Side chain changes in a minibinder against D-xylose reductase

The target is an NAD(P)H-dependent D-xylose reductase from an ascomycete fungus, or possibly one domain of it. The site is made mostly of loops, with some helical residues, and mixes aromatic, polar and positively charged side chains.

Target sequence: MPSLSLADTLPLPNSSVRIPRLGFGVYQSSPSVCVQSCLAALQVGYRHIDTAQFYRNEAQVGEAVKKSGLARSEVFVTTKILSPGGSIEKSYQKCIDSVEKIDSGGYVDLFLIHSPNAGGKARKEMWLALEKLYEEGKAKSIGVSNYGVGHIEEMKSYAKVWPPHVNQIELHPWCQQRTITSYCQKQGIIIEAYSPLVRNYKANDPALVSLAKKYNKSTAQILIRYCLQKDWVPLPKSDNPERIKQNADVYGFEISAEDVGTLDSLDQGDAGAIVQAVSNEYIISDSH

Starting binder, 63 residues: MKEKIKEFFEKAKEELKNVKNVDAEEFLKKVIKEFEEKFGGESPKDSPFMYEFMDAMFEHLGI

Modelled complex:
């Protein structure tokens, strides 16, 4: 099998846009360090940065891209809208504000709805706002996060762009969300894995530690490589320059099918999740 | 001072339990404004207790 590389991309459904297979997450990267962390990631060779309105560092991501010396088109930037504005026009304006923070007068590569939990009216409102950005070229691709099968099927009743290009969900060996991942892959929806390092809560897991020793890699490198081999796009986060570099050094080895099977066996369903997202595969829940 | 800041965010975490997803952004703005008013206009953005609070926000919201 050909080895993956840091430059590898995946095609988005019904689109000419390609997404870099490894992204750099900036959740909880404070304004005082975010620019430097993004610059370190770009210098290592990352070409994909994931932020959100709710992370409060979109402007810093934009600053880092400008300071990097890379052309804007060389860097794939994702942001997300969590809360509806109260009308399609107001939600659209919230999204335009994000675009201006990241790339004034320009675009973002991917704009996501951050969570389904604001309810069906809010999901429709925000999606129609994203479709407007997409039509105008202000978002080159549009998707969702934390959506289950029922949420994506609901979109058929109002979406002009269907399927969504991406579904970003919590994914790692202990939370594999097999029904929604199988559904997304069947539809050609690209899956992004957030919290792929499980916020380090599983660093001492005996199976993981054993595999790290076997491959002479860190536990983080095993987890990132596992996501890549599942055709998920992992979004590791770090503000430590050495870990940023190490987290990208995942292309010099391949986890055997048997050892992938060992990691697959660790799945705990919802009990393995570190984020209390809606995990309902078939039923829409608007609680929260 | 640090104990006062910690106590502020512990109260904010308790209030968070009743916050709906549609109100999340307004709640966060309220918490930041209340912090600035209570602590002499200083932004909470670099406080380690702010980071702990944001983790609680993400967990509550399912993000």
């Amino acid at each position: 099998m050909p080895s993956l590389s840091l430059a590898d991309t995946l095609p988005l459904p019904n689109s000419s846009v390609r997404i870099p297979r490894l992204g750099f997450g900036v959740y909880q990267s404070s304004p005082s360090v975010c620019v430097q962390s993004c610059l370190a990631a770009l210098q290592v060779g990352y070409r994909h940065i994931d932020t959100a309105q709710f992370y409060r560092n979109e402007a810093q991501v934009g600053e880092a891209v400008k300071k990097s010396g890379l052309a804007r088109s060389e860097v794939f930037v994702t942001t997300k809208i969590l809360s509806p504005g109260g009308s399609i026009e107001k939600s659209y304006q919230k999204c335009i504000d994000s675009v201006e923070k990241i790339d004034s007068g320009g675009y973002v590569d991917l704009f996501l709805i951050h969570s389904p939990n604001a309810g069906g009216k809010a999901r429709k409102e925000m999606w129609l706002a994203l479709e407007k950005l997409y039509e105008e070229g202000k978002a080159k691709s549009i998707g969702v996060s934390n959506y289950g099968v029922g949420h994506i099927e609901e979109m058929k009743s109002y979406a002009k762009v269907w399927p969504p290009h991406v579904n970003q969900i919590e994914l790692h060996p202990w939370c594999q969300q097999r029904t929604i991942t199988s559904y997304c892959q069947k539809q050609g929806i690209i899956i992004e894995a957030y919290s792929p390092l499980v916020r380090n809560y599983k660093a001492n897991d005996p199976a993981l530690v054993s595999l790290a020793k076997k491959y002479n890699k860190s536990t983080a490198q095993i987890l990132i490589r596992y996501c890549l081999q599942k055709d998920w796009v992992p979004l590791p986060k770090s503000d430590n320059p050495e870990r940023i570099k190490q987290n990208a050094d995942v292309y010099g080895f391949e986890i055997s099918a048997e050892d992938v099977g060992t990691l697959d066996s660790l799945d705990q369903g919802d009990a393995g999740a570190i984020v209390q997202a809606v995990s309902n595969e078939y039923i829409i829940s608007d609680s929260h | 001072m640090k104990e006062k800041i910690k106590e502020f965010f512990e109260k904010a975490k308790e209030e968070l339990k009743n916050v709906k997803n549609v109100d999340a952004e307004e709640f966060l703005k309220k918490v930041i404004k209340e912090f600035e008013e209570k602590f002499g206009g200083e932004s909470p953005k670099d406080s380690p207790f702010m980071y702990e609070f944001m983790d609680a926000m993400f967990e509550h919201l399912g993000i």

Nothing here has been measured; the structures and the effects on binding all come from a model. Each mutant is made from, and compared with, the best design so far, called the parent.

The first mutant is p.Val22Thr + p.Ile63Asn. Val22, in the binder's second helix, rests on target Ala118, while the C-terminal Ile63 lies against target Leu82, His114 and Ser115. It is predicted to bind worse and is dropped. No reliable pose emerges, but making two hydrophobic contact residues polar may weaken their packing.

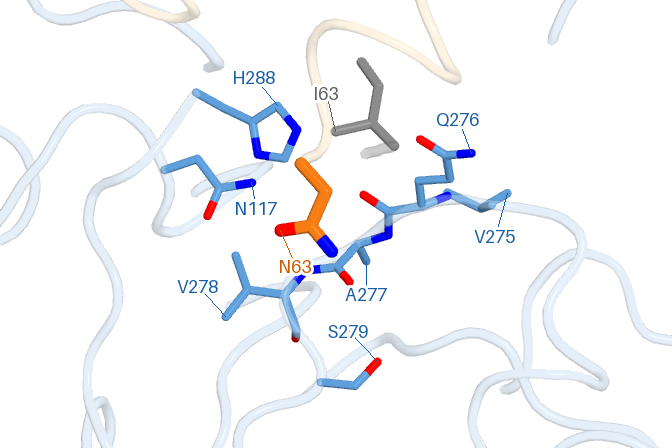
p.Ile63Asn laid onto the parent's pose near target Asn117, Val275 and Gln276, with the old side chain gray, the new one orange and target residues blue. Dashes in these pictures mark polar contacts in a single prediction; the description keeps to bonds found in a majority of the models.

In the third helix, p.Asp55Phe + p.Phe58Trp alters two neighbouring turns. Asp55 hydrogen-bonds to target Tyr27 and Gln28 and forms a salt bridge with target Arg199; Phe58 touches target Tyr27, Phe54 and Tyr55. Predicted affinity falls sharply, so the parent stays. The mutant cannot be placed with confidence, and either the lost charge or the added bulk could be responsible.

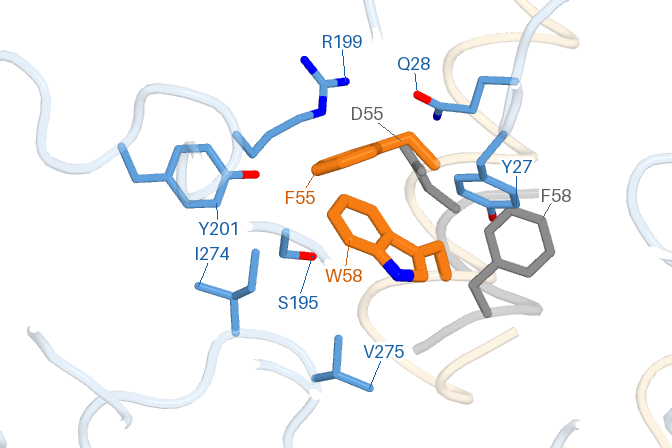
p.Asp55Phe + p.Phe58Trp with target Tyr27, Gln28, Arg199 and Val275.

With p.Ile32Gln + p.Asp55Gln, the same aspartate changes along with a second-helix isoleucine that leans on target Arg56. The pair is predicted to be roughly neutral and is not carried forward. Binder Gln55 only grazes target Gln28 and Arg199, while binder Gln32 hydrogen-bonds to target Arg56. A gain in one place may offset a loss in the other.

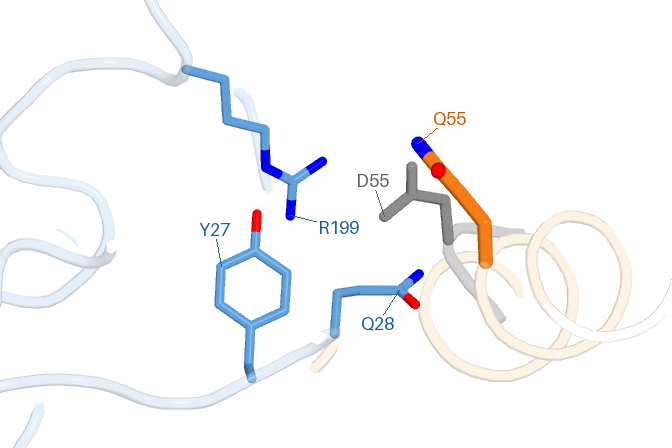
p.Asp55Gln with target Tyr27, Gln28 and Arg199.

Next is p.Asn21Tyr + p.Ile63Arg. Asn21, in the second helix, touches target Asn117 and Ala118 and hydrogen-bonds through its backbone to target Ser83; Ile63 sits by target Leu82. The modelled interface deteriorates, and neither change is kept. The pose is uncertain, though a charged side chain may be a poor substitute for the terminal isoleucine.

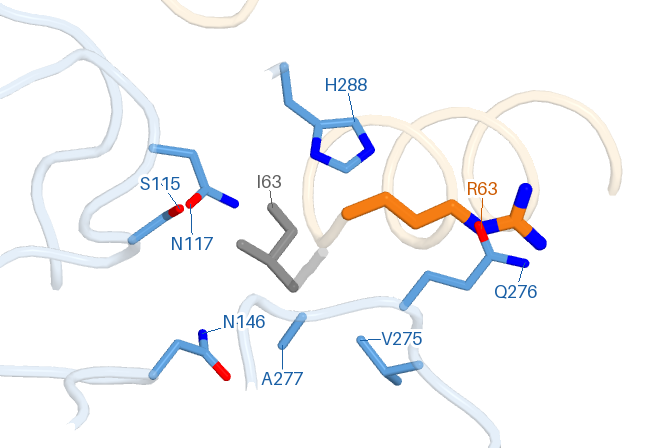
p.Ile63Arg laid onto the parent's pose near target Ser115, Asn117 and Asn146.

The mutant p.Lys20His + p.Ala24Met changes a loop lysine with no steady target contact and a second-helix alanine that just brushes target Phe54, Leu82 and Ser83. It is predicted to be harmful and is set aside. Without a dependable pose, crowding at binder position 24 is only a guess.

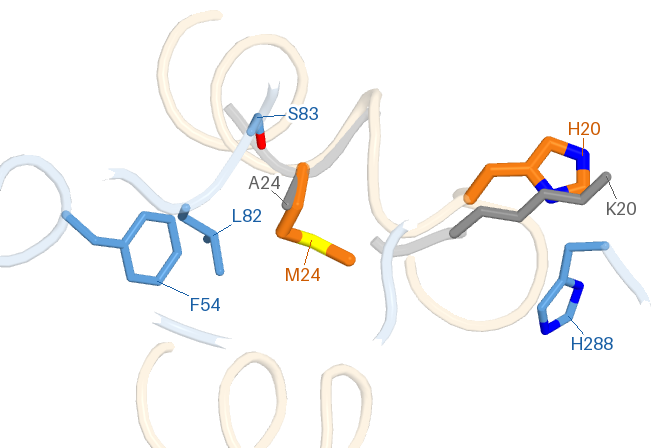
p.Lys20His + p.Ala24Met with target Phe54, Leu82 and Ser83.

In p.Phe58Tyr + p.Ile63Asn, the ring touching target Tyr27, Phe54 and Tyr55 gains a hydroxyl, and the isoleucine beside target Leu82 gives way to an amide. Predicted affinity falls, leaving the parent in place. There is no trustworthy structure, but both changes add polarity where the parent appears to use nonpolar packing.

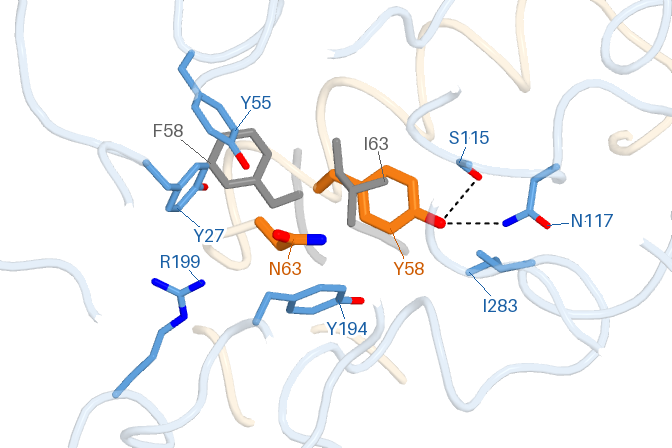
p.Phe58Tyr + p.Ile63Asn with target Tyr27, Tyr55, Ser115 and Asn117.

The same ring change appears in p.Glu25Gln + p.Phe58Tyr, alongside a change to the second-helix glutamate that pairs with target Lys94. This mutant is predicted to bind much worse and is discarded. Its pose is unresolved, but glutamine cannot form a salt bridge, which may explain the steeper drop.

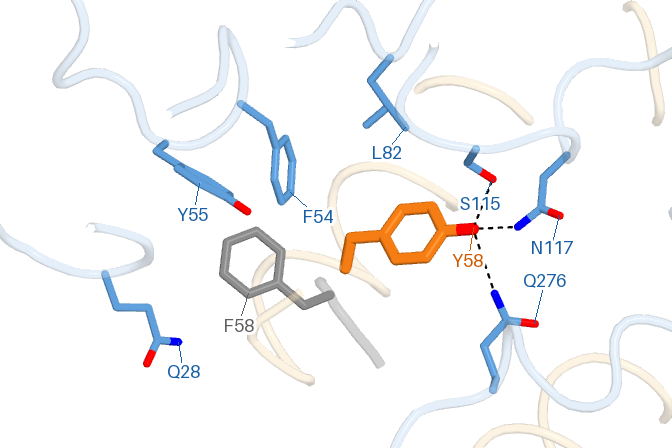
p.Phe58Tyr with target Gln28, Phe54 and Tyr55.

Then comes p.Asn21Met + p.Phe58Arg, replacing the asparagine by target Asn117 and Ala118 and the phenylalanine among the target's aromatic rings. The modelled interface improves, and this becomes the parent. Binder Met21 keeps the old contacts and also reaches target Ser115. Binder Arg58 lies along target Tyr27 and Val275, close to the like charge of target Arg199. Methionine's longer reach may outweigh that repulsion, but neither change is tested alone.

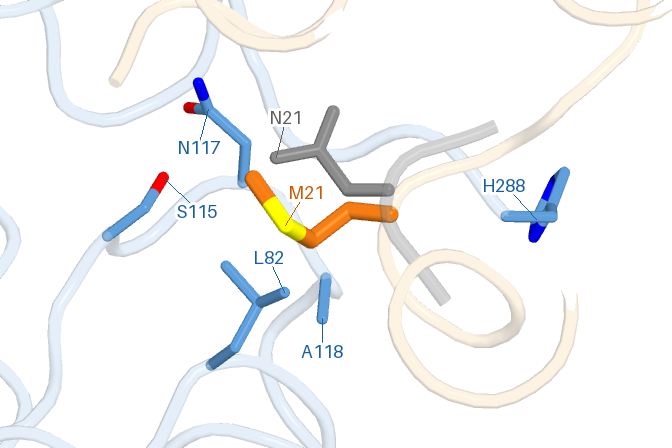
p.Asn21Met with target Leu82, Ser115, Asn117 and Ala118.

From there, p.Met21His + p.Asp55Asn exchanges that methionine and the aspartate bonded to target Tyr27, Gln28 and Arg199. The combination is predicted to be strongly deleterious and is not kept. Binder His21 retains only target Asn117, and binder Asn55 bonds only to target Gln28. Thinner packing and the missing salt bridge probably both contribute.

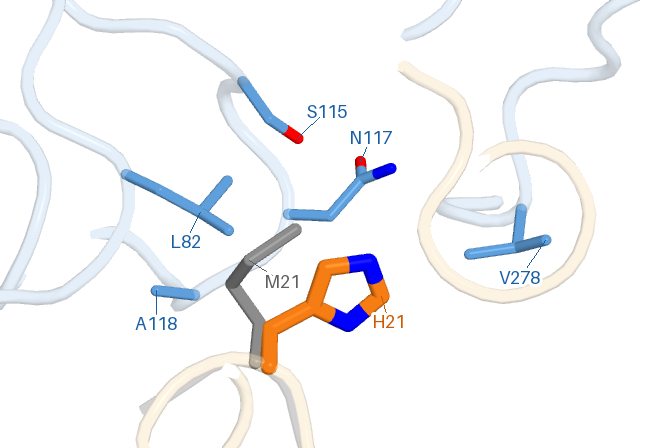
p.Met21His with target Ser115, Asn117 and Ala118.

Both changes in p.Tyr51His + p.Arg58Pro lie in the third helix. Tyr51 rests on target Gln28 and Ser30, with a backbone hydrogen bond to the former, and Arg58 touches target Tyr27 and Val275. Predicted affinity falls steeply, and the parent stands. No pose is reliable, though proline could well disrupt the helix because it lacks a backbone NH.

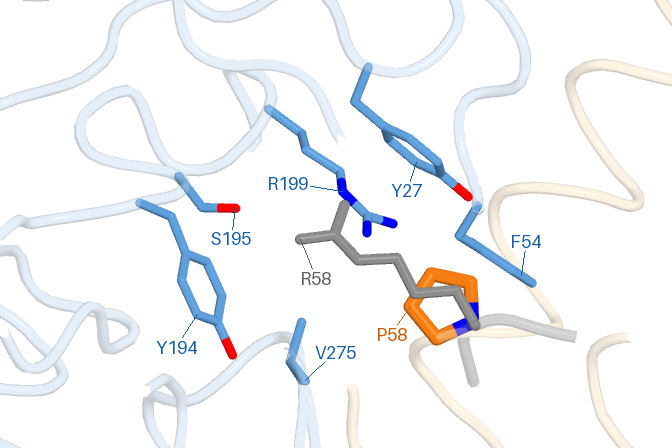
p.Arg58Pro with target Tyr27, Arg199 and Val275.

In p.Glu25Ala + p.Tyr51Gln, the same tyrosine changes together with Glu25, which now bonds through its backbone to target Ser83 besides pairing with target Lys94. The mutant is predicted to bind far worse and is dropped. Its placement is uncertain, but alanine cannot pair with a lysine, and glutamine offers less packing surface than a ring.

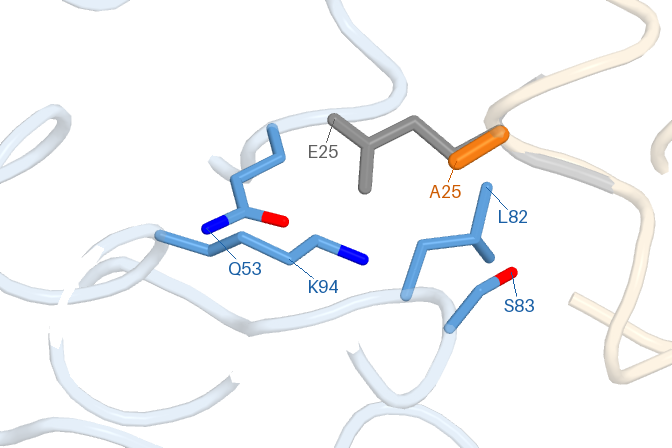
p.Glu25Ala laid onto the parent's pose near target Ser83 and Lys94.

The pair p.Leu28Gln + p.Lys29Asp sits in the second helix, where Leu28 touches target Phe54 and Arg56 and Lys29 has no stable partner. Predicted affinity rises greatly, making this the parent. Binder Gln28 preserves the packing and adds hydrogen bonds to target Arg56 and the backbone of target Phe54, while binder Asp29 forms a salt bridge with that arginine. Offering the arginine an amide and an acid probably explains the gain, though their shares cannot be separated.

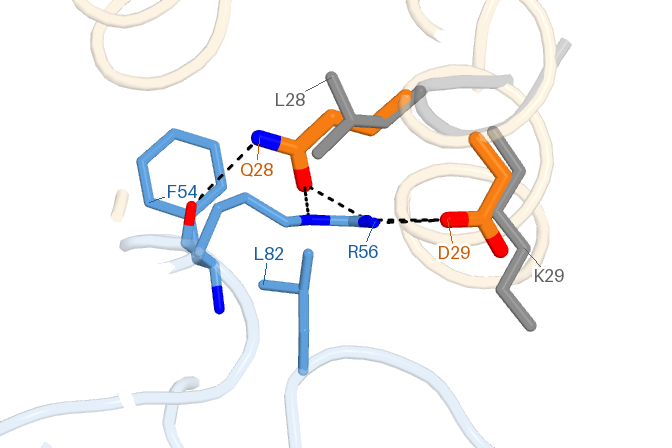
p.Leu28Gln + p.Lys29Asp with target Phe54, Arg56 and Leu82.

Next, p.Gln28Phe + p.Asp55Lys replaces that hydrogen-bonding glutamine and the aspartate facing target Arg199. The modelled interface deteriorates badly, so the parent is retained. Binder Phe28 still touches target Phe54 and Arg56 but without the hydrogen bonds. Binder Lys55 hardly reaches target Tyr27, Gln28 and Tyr201, and may be repelled by target Arg199.

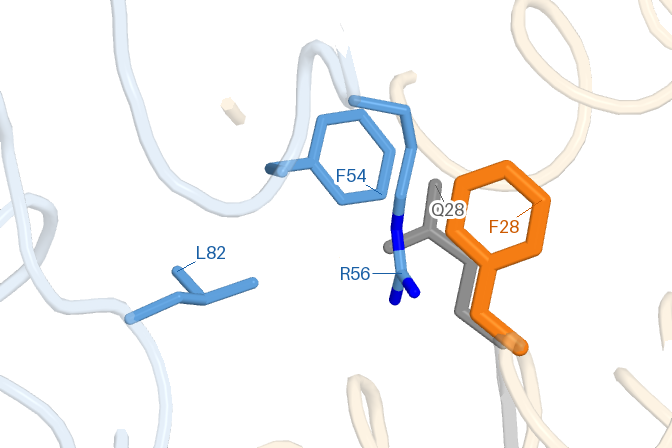
p.Gln28Phe with target Phe54, Arg56 and Leu82.

For p.Val22Trp + p.Arg58Val, the old valine touches target Pro84 and Ala118, and the old arginine target Tyr27 and Val275. The pair is predicted to be deleterious and is left behind. Binder Trp22 keeps only target Pro84, and binder Val58 trades target Tyr27 for Phe54. Tryptophan may fit awkwardly, or valine may be too short to reach the tyrosine.

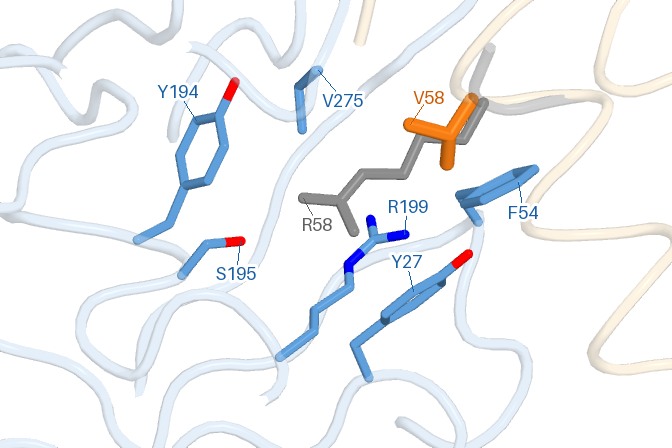
p.Arg58Val with target Tyr27, Phe54 and Val275.

In the third helix, p.Asp55Leu + p.Leu61Phe changes the partner of target Arg199 and a leucine whose backbone bonds to target Asn117. It is predicted to be very harmful, and the parent remains. Binder Leu55 merely rests on target Gln28, while binder Phe61 meets target Phe54. That packing apparently cannot repay the lost polar bonds.

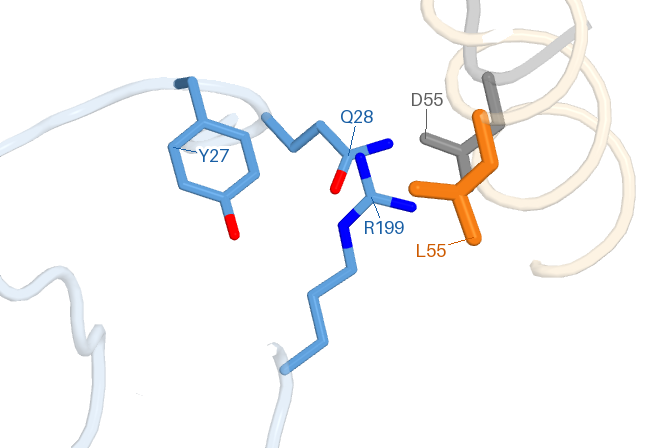
p.Asp55Leu with target Tyr27, Gln28 and Arg199.

With p.Ala24Gln + p.Ile32Tyr, two second-helix residues grow: Ala24, now against target Leu82, and Ile32, against target Arg56. Predicted affinity falls a long way, and both changes are dropped. The new residues keep those contacts, and binder Gln24 even hydrogen-bonds to target Ser83. However, binder Val22 leaves target Ala118, and binder Glu25 and Gln28 lose their hydrogen bonds to target Ser83 and Phe54, respectively. The extra bulk may shift the helix.

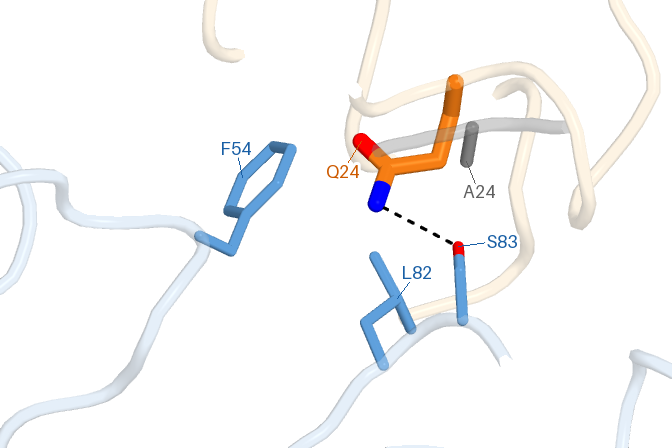
p.Ala24Gln with target Phe54, Leu82 and Ser83.

The mutant p.Lys45Phe + p.Ile63Phe changes a loop lysine lying on target Pro31 and Arg56 and the terminal isoleucine, which now touches only target Phe54. It is predicted to bind better and becomes the parent. Binder Phe45 keeps the lysine's partners, and binder Phe63 spans target Phe54, Leu82 and His114. Binder Asp46 loses hydrogen bonds to target Ser30 and Ser32, but broader nonpolar packing from one or both rings seems to compensate.

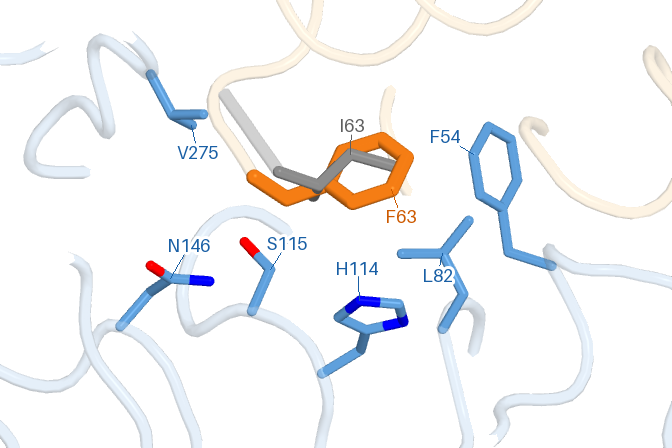
p.Ile63Phe with target Phe54, Leu82 and His114.

The best design overall carries p.Asn21Met + p.Leu28Gln + p.Lys29Asp + p.Lys45Phe + p.Phe58Arg + p.Ile63Phe and is predicted to bind far better than the start.

Final sequence: MKEKIKEFFEKAKEELKNVKMVDAEEFQDKVIKEFEEKFGGESPFDSPFMYEFMDAMREHLGF

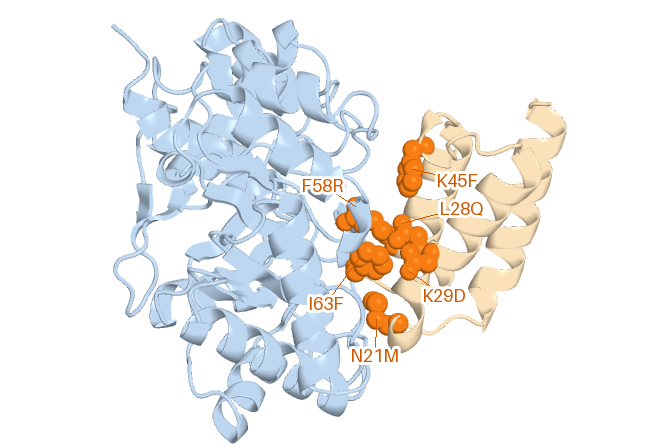
The whole final complex, with the target pale blue, the binder pale orange and side chains that differ from the start as orange spheres.

For this target, the predictions favor acids opposite its positive charges: binder Glu25 for target Lys94, binder Asp29 for target Arg56 and binder Asp55 for target Arg199. They also favor glutamine at binder position 28, where it can both pack and hydrogen-bond. Nonpolar contact comes from binder Met54, Met57 and Phe63 around target Phe54, supported by a flexible methionine at binder position 21 and rings at 45 and 51. Binder position 58 need not be aromatic, since a long arginine also reaches target Tyr27.

The predictions argue against removing the binder's acids at 25 and 55, although glutamine at 55 is tolerated alongside glutamine at 32. They also disfavor bulk at 24, polar or charged residues at 63 and proline in the third helix. Because every mutant carries two changes, each single-position preference remains an inference.